# Varying a minibinder against a Gluconobacter lysozyme inhibitor domain

The target is a C-type lysozyme inhibitor domain-containing protein from Gluconobacter.

Target sequence: MMKKCSISVLSVLCLATGLAQAAPTGSLKIPLPSGVKVDRQMAVYTCSAQDENAKDLLAALPKNPVTAQYLNAGDISLAVLQIRGQTQVFSNVIAADGAKYTAAQYVWWSKGDEVLFSSAMDDKALVTCRATTKR

Starting binder sequence: SIESFSKEVQEYIYTAIKVAKKYGFKLIGISVEQDEEERTITLTFKNKKGELVWAVLFVDVATDRVEQVDFIAVDKKNDDIAKKILDPLEELLQ

Folding the sequences together gives this model.
Amino acid sequence: MMKKCSISVLSVLCLATGLAQAAPTGSLKIPLPSGVKVDRQMAVYTCSAQDENAKDLLAALPKNPVTAQYLNAGDISLAVLQIRGQTQVFSNVIAADGAKYTAAQYVWWSKGDEVLFSSAMDDKALVTCRATTKR
Amino acid sequence: SIESFSKEVQEYIYTAIKVAKKYGFKLIGISVEQDEEERTITLTFKNKKGELVWAVLFVDVATDRVEQVDFIAVDKKNDDIAKKILDPLEELLQ
């Protein structure tokens, strides 16, 4: 809205239009075989740095509460969250315990009500995220 | 304002306010984030000790229906209270 003012002789009046509108968000579309259902679940966490070594890693996440979206469709298993203000899609990888997801250097490892968030670039940094026990 | 939300969303918000008040928590803020499919409404509650809890409502943009609710405490000691606040909100889900 604010960027669409006319340049006509009376365009000065258009510049006074102060309506703010969020920019349209993009999306990704991935075609799936017929009959494959998409399961979408949201989860909410309180995240904290284990110690001083993890303060920069914690800063990559949004302020608490941190939300994550889990998408499952056939063999596809994804976790979607905000990293440094940008949407990141984490892919599921094989793990001995829980559900482990990776994107770039980051690891999001969900085990029950707890998530271990780490970076392959800094093996001393660990962020722990907790869900409220509500079952 | 709360009145700008749909009637269904308002019911969840007012229920959260009512139940949280029973445990000494007062609503101090509402934030909204939205993409093409999901509107996330975060209610921030604070008690006299300065302790924080959040109610999070996940609303489907296409239907304007509340699809999921959660209630998260910053401090683990308040998890029991958060669950007591969440239970009435979950009962509104079908």
């Amino acid at each position: 809205m604010m960027k669409k003012c006319s340049i006509s002789v009376l365009s000065v009046l258009c510049l006074a239009t102060g309506l703010a509108q969020a920019a349209p968000t993009g999306s990704l579309k991935i075609p799936l075989p017929s009959g494959v259902k998409v399961d979408r679940q949201m989860a909410v966490y309180t995240c904290s740095a284990q110690d001083e070594n993890a303060k920069d890693l914690l800063a990559a996440l949004p302020k608490n509460p941190v939300t994550a979206q889990y998408l499952n469709a056939g063999d596809i298993s994804l976790a979607v969250l905000q990293i440094r203000g940008q949407t990141q899609v984490f892919s599921n990888v094989i793990a001995a315990d829980g559900a482990k997801y990776t994107a770039a250097q980051y690891v999001w490892w969900s085990k029950g009500d707890e998530v271990l968030f780490s970076s392959a670039m800094d093996d001393k940094a660990l962020v722990t995220c907790r869900a409220t026990t509500k079952r | 304002s709360i009145e700008s939300f749909s009637k269904e969303v308002q019911e969840y918000i007012y229920t959260a306010i009512k139940v949280a008040k029973k445990y000494g928590f007062k609503l101090i803020g509402i934030s909204v984030e939205q993409d093409e499919e999901e509107r996330t409404i975060t209610l921030t509650f604070k008690n006299k000790k300065g302790e924080l809890v959040w109610a999070v409502l996940f609303v489907d943009v296409a239907t304007d229906r509340v699809e999921q609710v959660d209630f998260i405490a910053v401090d683990k000691k308040n998890d029991d209270i958060a669950k007591k606040i969440l239970d009435p909100l979950e009962e509104l889900l079908q």

All structures and effects on binding here are computational predictions, not measurements.

## Around the target's Arg130

The starting binder is the first template. In p.Lys76Gln, it loses a loop lysine that rests against the target's Arg130. The variant ranks far worse. No reliable binding pose emerges, so we can only infer that the long lysine side chain helps seat this loop.

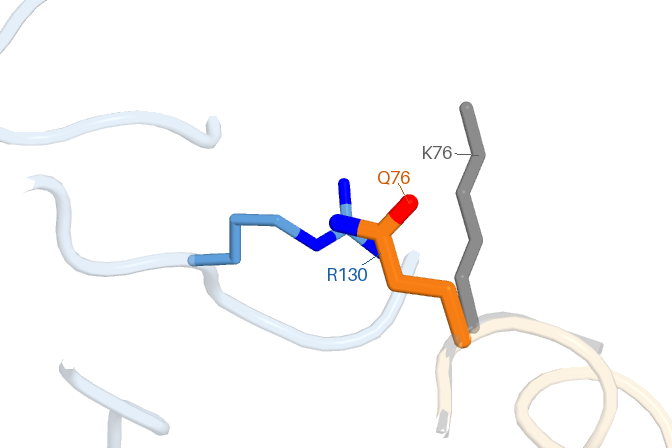
p.Lys76Gln overlaid on the template's pose near target Arg130, with the old side chain gray, the new one orange and the target blue. Dashes in these pictures mark polar contacts in a single prediction; the text counts only contacts that most of the models share.

Binder Asp79, in the second helix, forms a salt bridge with the target's Arg130 and touches its Thr132. Lengthening it with p.Asp79Glu is predicted to be very damaging. The binder cannot be placed with confidence; since the charge is unchanged, reach probably matters.

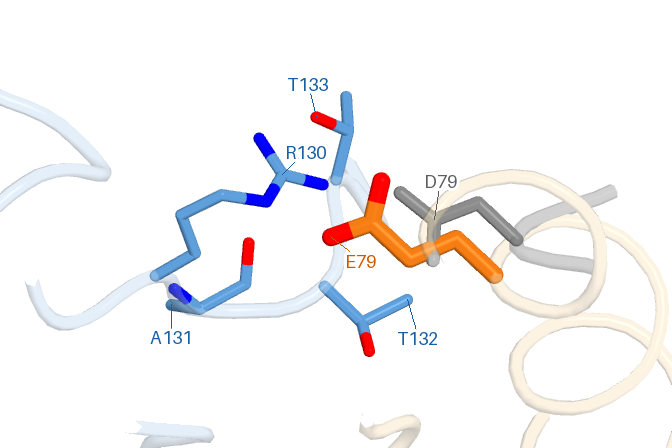
p.Asp79Glu overlaid on the template's pose, near target Arg130 and Thr132.

The pair p.Ile72Val + p.Lys76Ile alters side chains touching the target's Val44 and Arg130, respectively. It ranks far worse, with no dependable pose. Losing binder Lys76 was already costly alone, so the valine's effect is unknown.

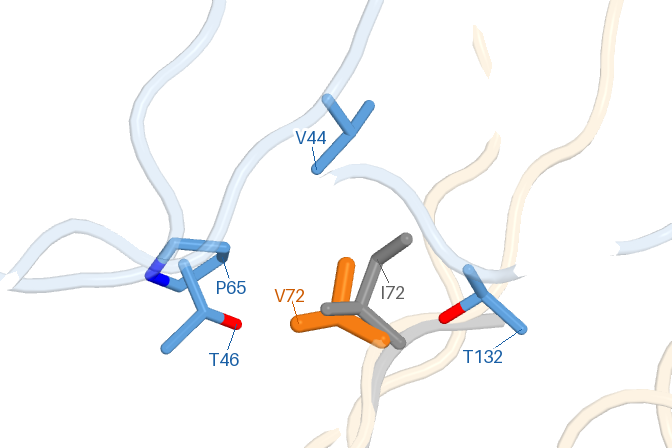
p.Ile72Val overlaid on the template's pose, near target Val44 and Thr46.

In p.Gln68Lys + p.Ala73Gln, the original glutamine hydrogen-bonds to the backbone of target Met42, while the alanine grazes target Thr46 and Thr132. The combination is predicted to be very harmful. Its pose is too uncertain for contacts to explain why.

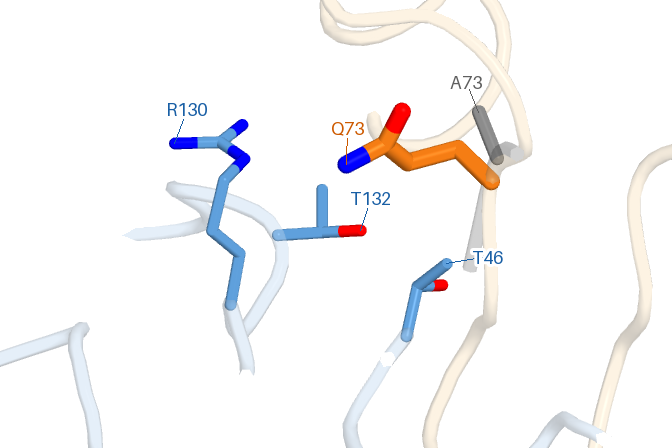
p.Ala73Gln overlaid on the template's pose, near target Thr46, Arg130 and Thr132.

## The target strand from Arg40 to Thr46 and its surroundings

The substitution p.Glu38Ile removes a salt bridge between the binder's second strand and the target's Arg40. This variant ranks far better and becomes the template. Ile38 lies against that arginine, which gains a salt bridge with binder Asp60, and binder Glu36 now hydrogen-bonds to target Thr25. Isoleucine suits strands, and it plausibly supports the arginine's hydrocarbon stem while other acids meet its charge.

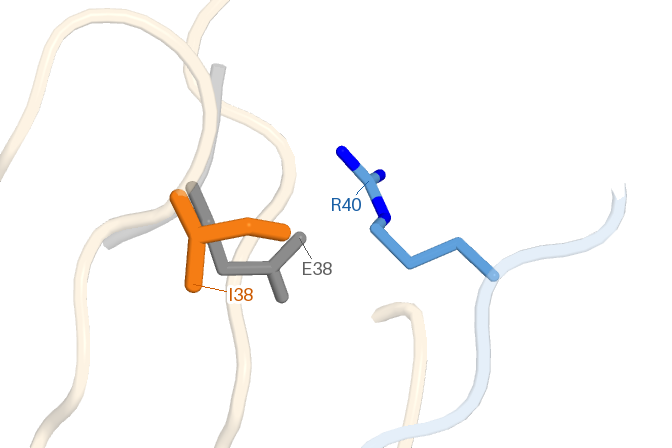
p.Glu38Ile beside target Arg40.

Next comes p.Thr42Tyr + p.Phe58Ile. Binder Thr42 touches the target's Pro65, and binder Phe58 spans its Met42, Val44 and Thr67. The pair is predicted to be very damaging. The tyrosine keeps the proline contact and hydrogen-bonds to target Thr67, but the isoleucine reaches only Met42. Lost aromatic coverage is a likely cause, though neither substitution is isolated.

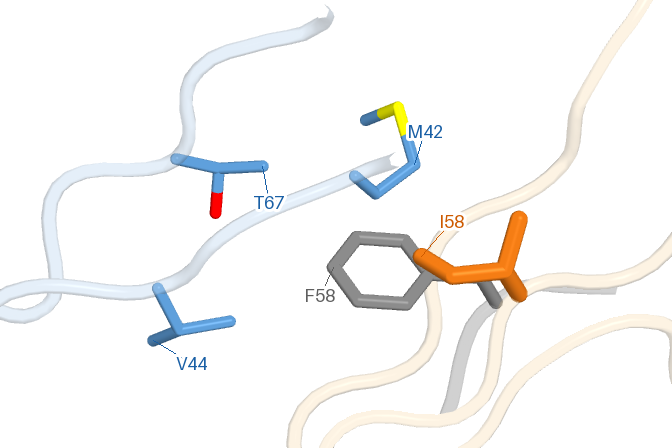
p.Phe58Ile facing target Met42, Val44 and Thr67.

With p.Gln68Met + p.Asp70Leu, hydrophobic residues replace the glutamine bonded to target Met42 and an aspartate that touches target Val44 and pairs with target Lys134. The variant ranks worse. Leucine contacts the target's Ala43 and Val44, but the hydrogen bond and salt bridge are gone, and the added packing apparently does not compensate.

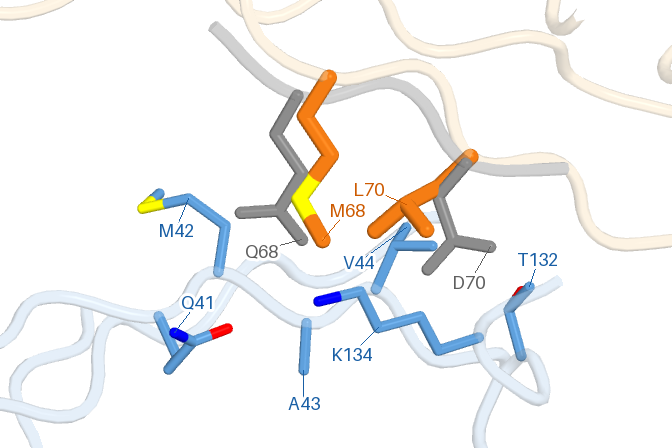
p.Gln68Met + p.Asp70Leu near target Met42, Ala43, Val44 and Lys134.

In a binder loop, p.Glu37Asp shortens an acid that forms a salt bridge with target Arg40. It is predicted to be tolerated, ranking about level, and the template stays. Aspartate hardly reaches the arginine; other nearby binder acids may make this bridge dispensable.

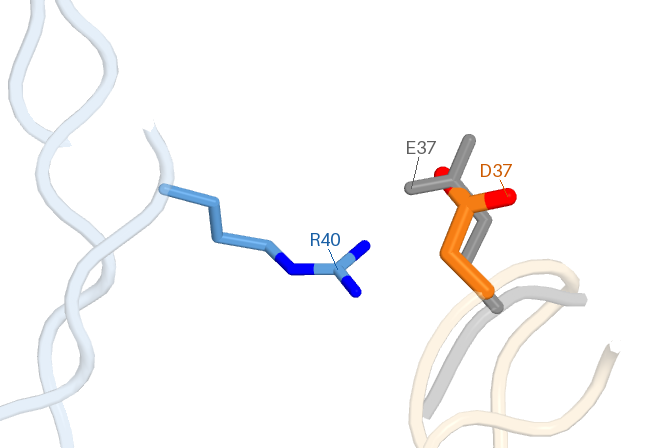
p.Glu37Asp beside target Arg40.

The variant p.Ile72Glu + p.Lys76Asp replaces an isoleucine now touching target Val44, Ala131 and Thr132, along with the lysine against target Arg130. It ranks worse. Glu72 gains hydrogen bonds to target Thr46 and Thr132 and a salt bridge with Arg130, which Asp76 only brushes. Stripping water from the glutamate may cost more than those bonds return, or the missing lysine may be responsible.

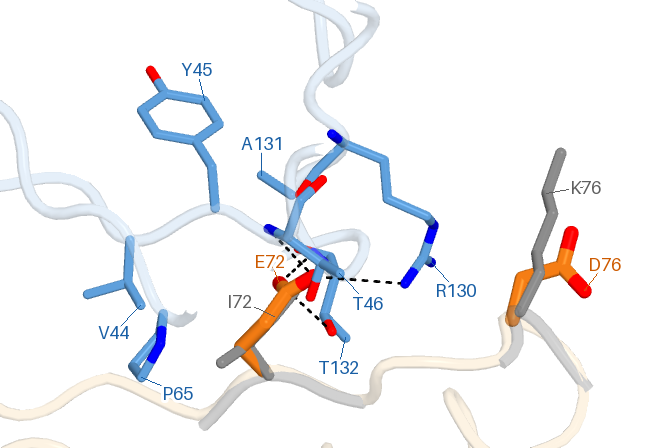
p.Ile72Glu + p.Lys76Asp among target Val44, Thr46, Arg130 and Thr132.

In p.Gln68Gly + p.Ala82Thr, the side chain bonded to target Met42 disappears, and a helix alanine skimming target Thr132 grows. The result ranks far worse. Neither new residue holds a steady target contact, the binder shifts, and its Asp70 loses the bridge to target Lys134. Glycine may loosen the strand, although the threonine could also contribute.

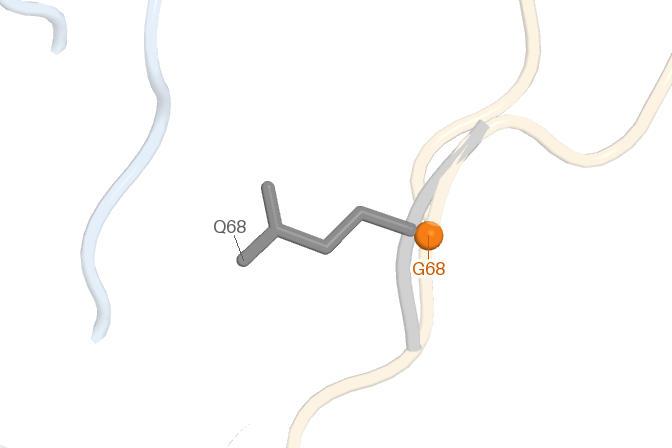
p.Gln68Gly with the template overlaid on the new pose and no target residue close enough to draw.

Binder Glu36 touches and hydrogen-bonds to Thr25 in a target loop. The substitution p.Glu36Ser is predicted to be harmless but brings no clear gain, so it is not carried forward. Serine keeps the contact without the bond, suggesting that the bond adds little.

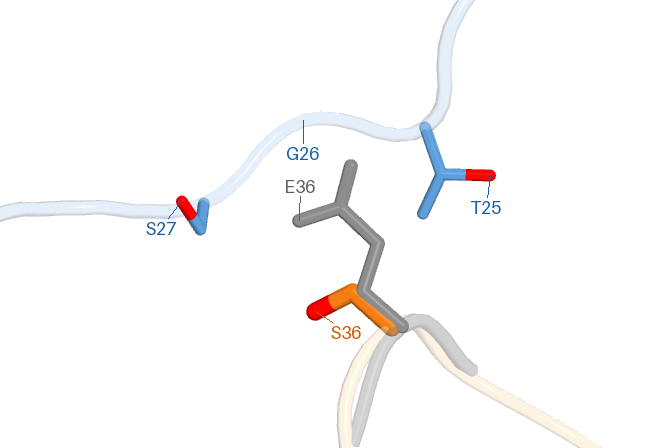
p.Glu36Ser near target Thr25, Gly26 and Ser27.

The single substitution p.Gln68Asn shortens the side chain that lies against target Met42 and bonds to its backbone. It ranks worse. Asparagine makes no lasting target contact, probably because its amide falls short, and binder Asp60 loses its bridge to target Arg40.

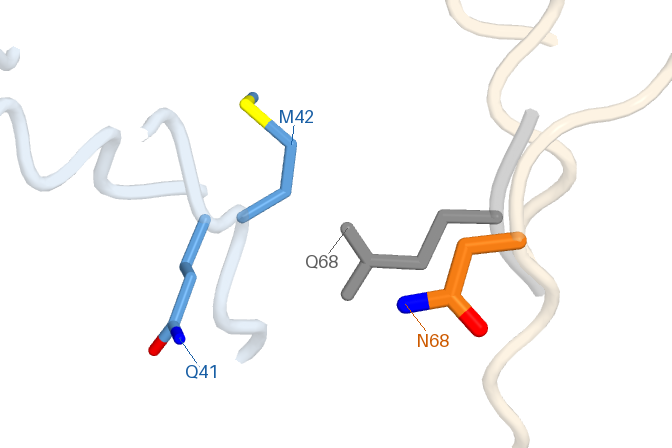
p.Gln68Asn near target Gln41 and Met42.

With p.Gln68Arg, the same partner of target Met42 becomes longer and positively charged. This is predicted to be harmful. Arginine keeps the backbone hydrogen bond but sits near the target's Lys134, where repulsion is plausible. The bridge from binder Asp60 to target Arg40 is again lost.

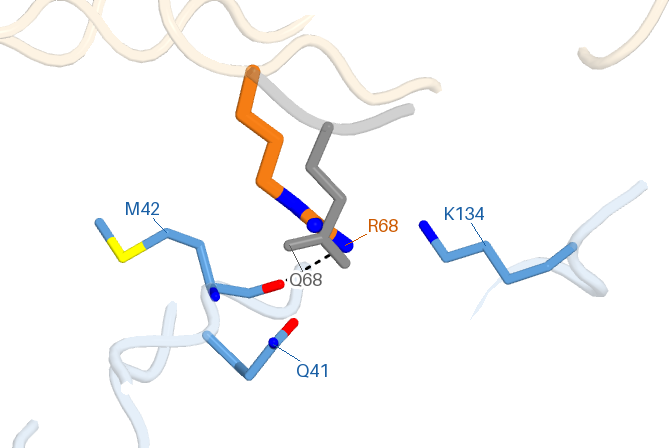
p.Gln68Arg near target Gln41, Met42 and Lys134.

## The target's Pro65 loop and the binder's fourth strand

On the binder's third strand, p.Trp54Val replaces a tryptophan lying against the target's Asn64 and Pro65. The variant ranks far worse and yields no trustworthy pose. Valine is presumably too small to cover this loop as the broad indole ring does.

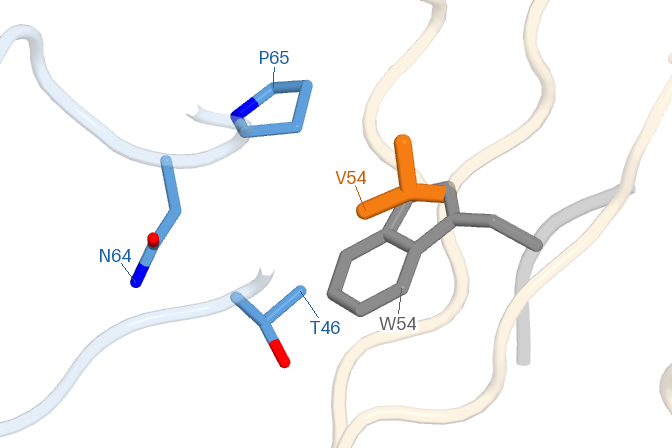
p.Trp54Val near target Thr46, Asn64 and Pro65.

The pair p.Phe71Ala + p.Val74Tyr changes residues whose backbones hydrogen-bond to target Thr132 and Arg130, respectively; the valine also touches target Thr46. It is predicted to be advantageous and becomes the template. Both backbone bonds persist, and binder Ile72 gains contact with target Tyr45 and Thr46, while binder Glu36 leaves target Thr25. Closer seating of the strand may explain the gain, which cannot be assigned to either substitution alone.

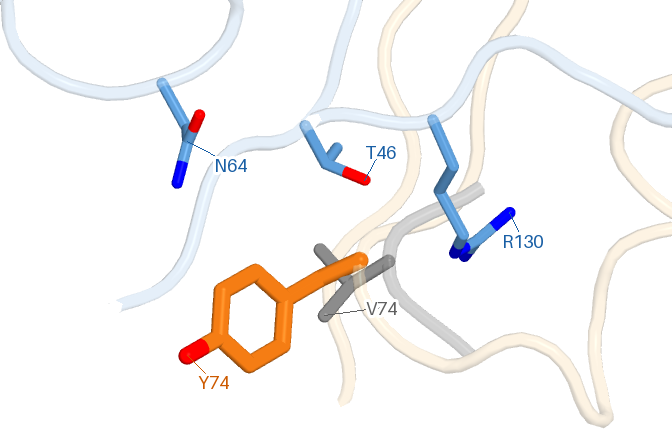
p.Val74Tyr near target Thr46, Asn64 and Arg130.

In p.Asp70Tyr, an aromatic ring replaces the acid that touches target Val44 and pairs with target Lys134. The variant ranks worse. Tyrosine lies along the target's Met42, Ala43 and Val44 and bonds to the Met42 backbone, but the salt bridge is lost and the pose moves. As with leucine here, extra packing seems a poor exchange for the charge pair.

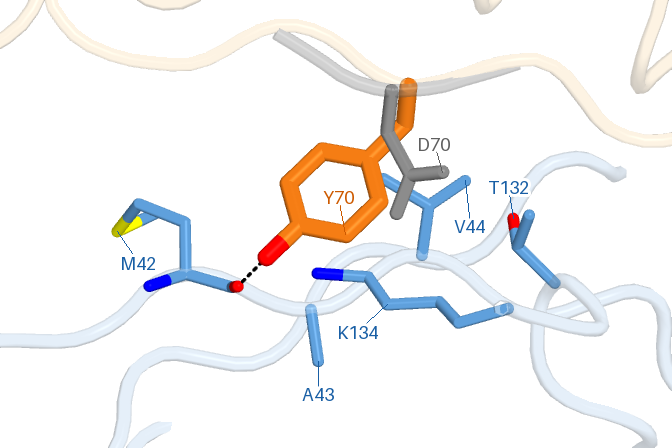
p.Asp70Tyr near target Met42, Ala43, Val44 and Lys134.

The variant p.Phe58Ile + p.Ile72Gln alters the ring covering target Met42, Val44 and Thr67, and the isoleucine against target Val44, Tyr45, Thr46 and Ala131. It is predicted to be damaging. Glutamine adds hydrogen bonds to target Thr46, Arg130 and Thr132, but binder Ile58 again reaches only Met42. The binder shifts, parting its Ile38 from target Arg40 and its Asp70 from target Lys134. Reduced hydrophobic coverage is a plausible cause, with either substitution potentially contributing.

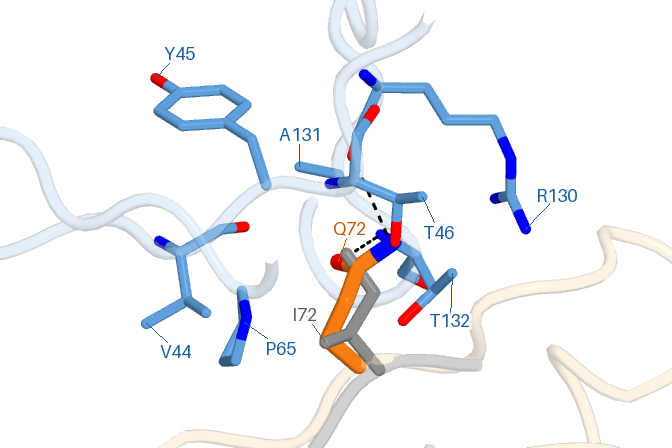
p.Ile72Gln among target Val44, Tyr45, Thr46, Arg130 and Thr132.

## The whole interface

The best design carries p.Glu38Ile + p.Phe71Ala + p.Val74Tyr. It ranks far better than the start, and its interface is predicted with confidence.

Final binder sequence: SIESFSKEVQEYIYTAIKVAKKYGFKLIGISVEQDEEIRTITLTFKNKKGELVWAVLFVDVATDRVEQVDAIAYDKKNDDIAKKILDPLEELLQ

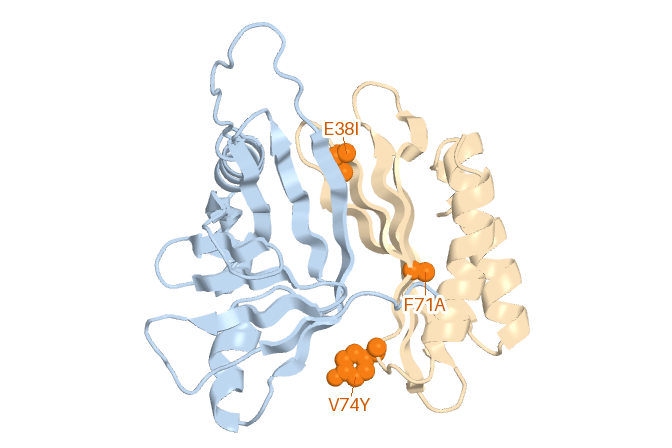
The final complex, with the target pale blue, the binder pale orange and side chains that differ from the start as orange spheres.

The predictions favor a hydrophobic binder sheet over the target's Met42, Val44 and Pro65, with large aromatics at binder positions 54 and 58 and isoleucine at 72. The evidence is most direct for Trp54, since Phe58 and Ile72 change only in pairs. Binder positions 71, 73 and 74 hydrogen-bond through their backbones to target Thr132 and Arg130, and alanine at 71 with tyrosine at 74 is the preferred combination.

Around that center, the predictions favor isoleucine at binder position 38 against the target's Arg40, with binder Asp60 and Glu67 supplying opposite charge. They also favor keeping binder Gln68 for the target's Met42 backbone, Asp70 for its Lys134, and Lys76 and Asp79 for its Arg130. Binder loop positions 36 and 37 accept the shorter polar residues tried.

The changes to avoid, on these predictions, are shrinking the aromatics at 54 and 58, altering the reach of Gln68 or Asp79, placing positive charge near target Lys134, and trading the Asp70 salt bridge for more packing.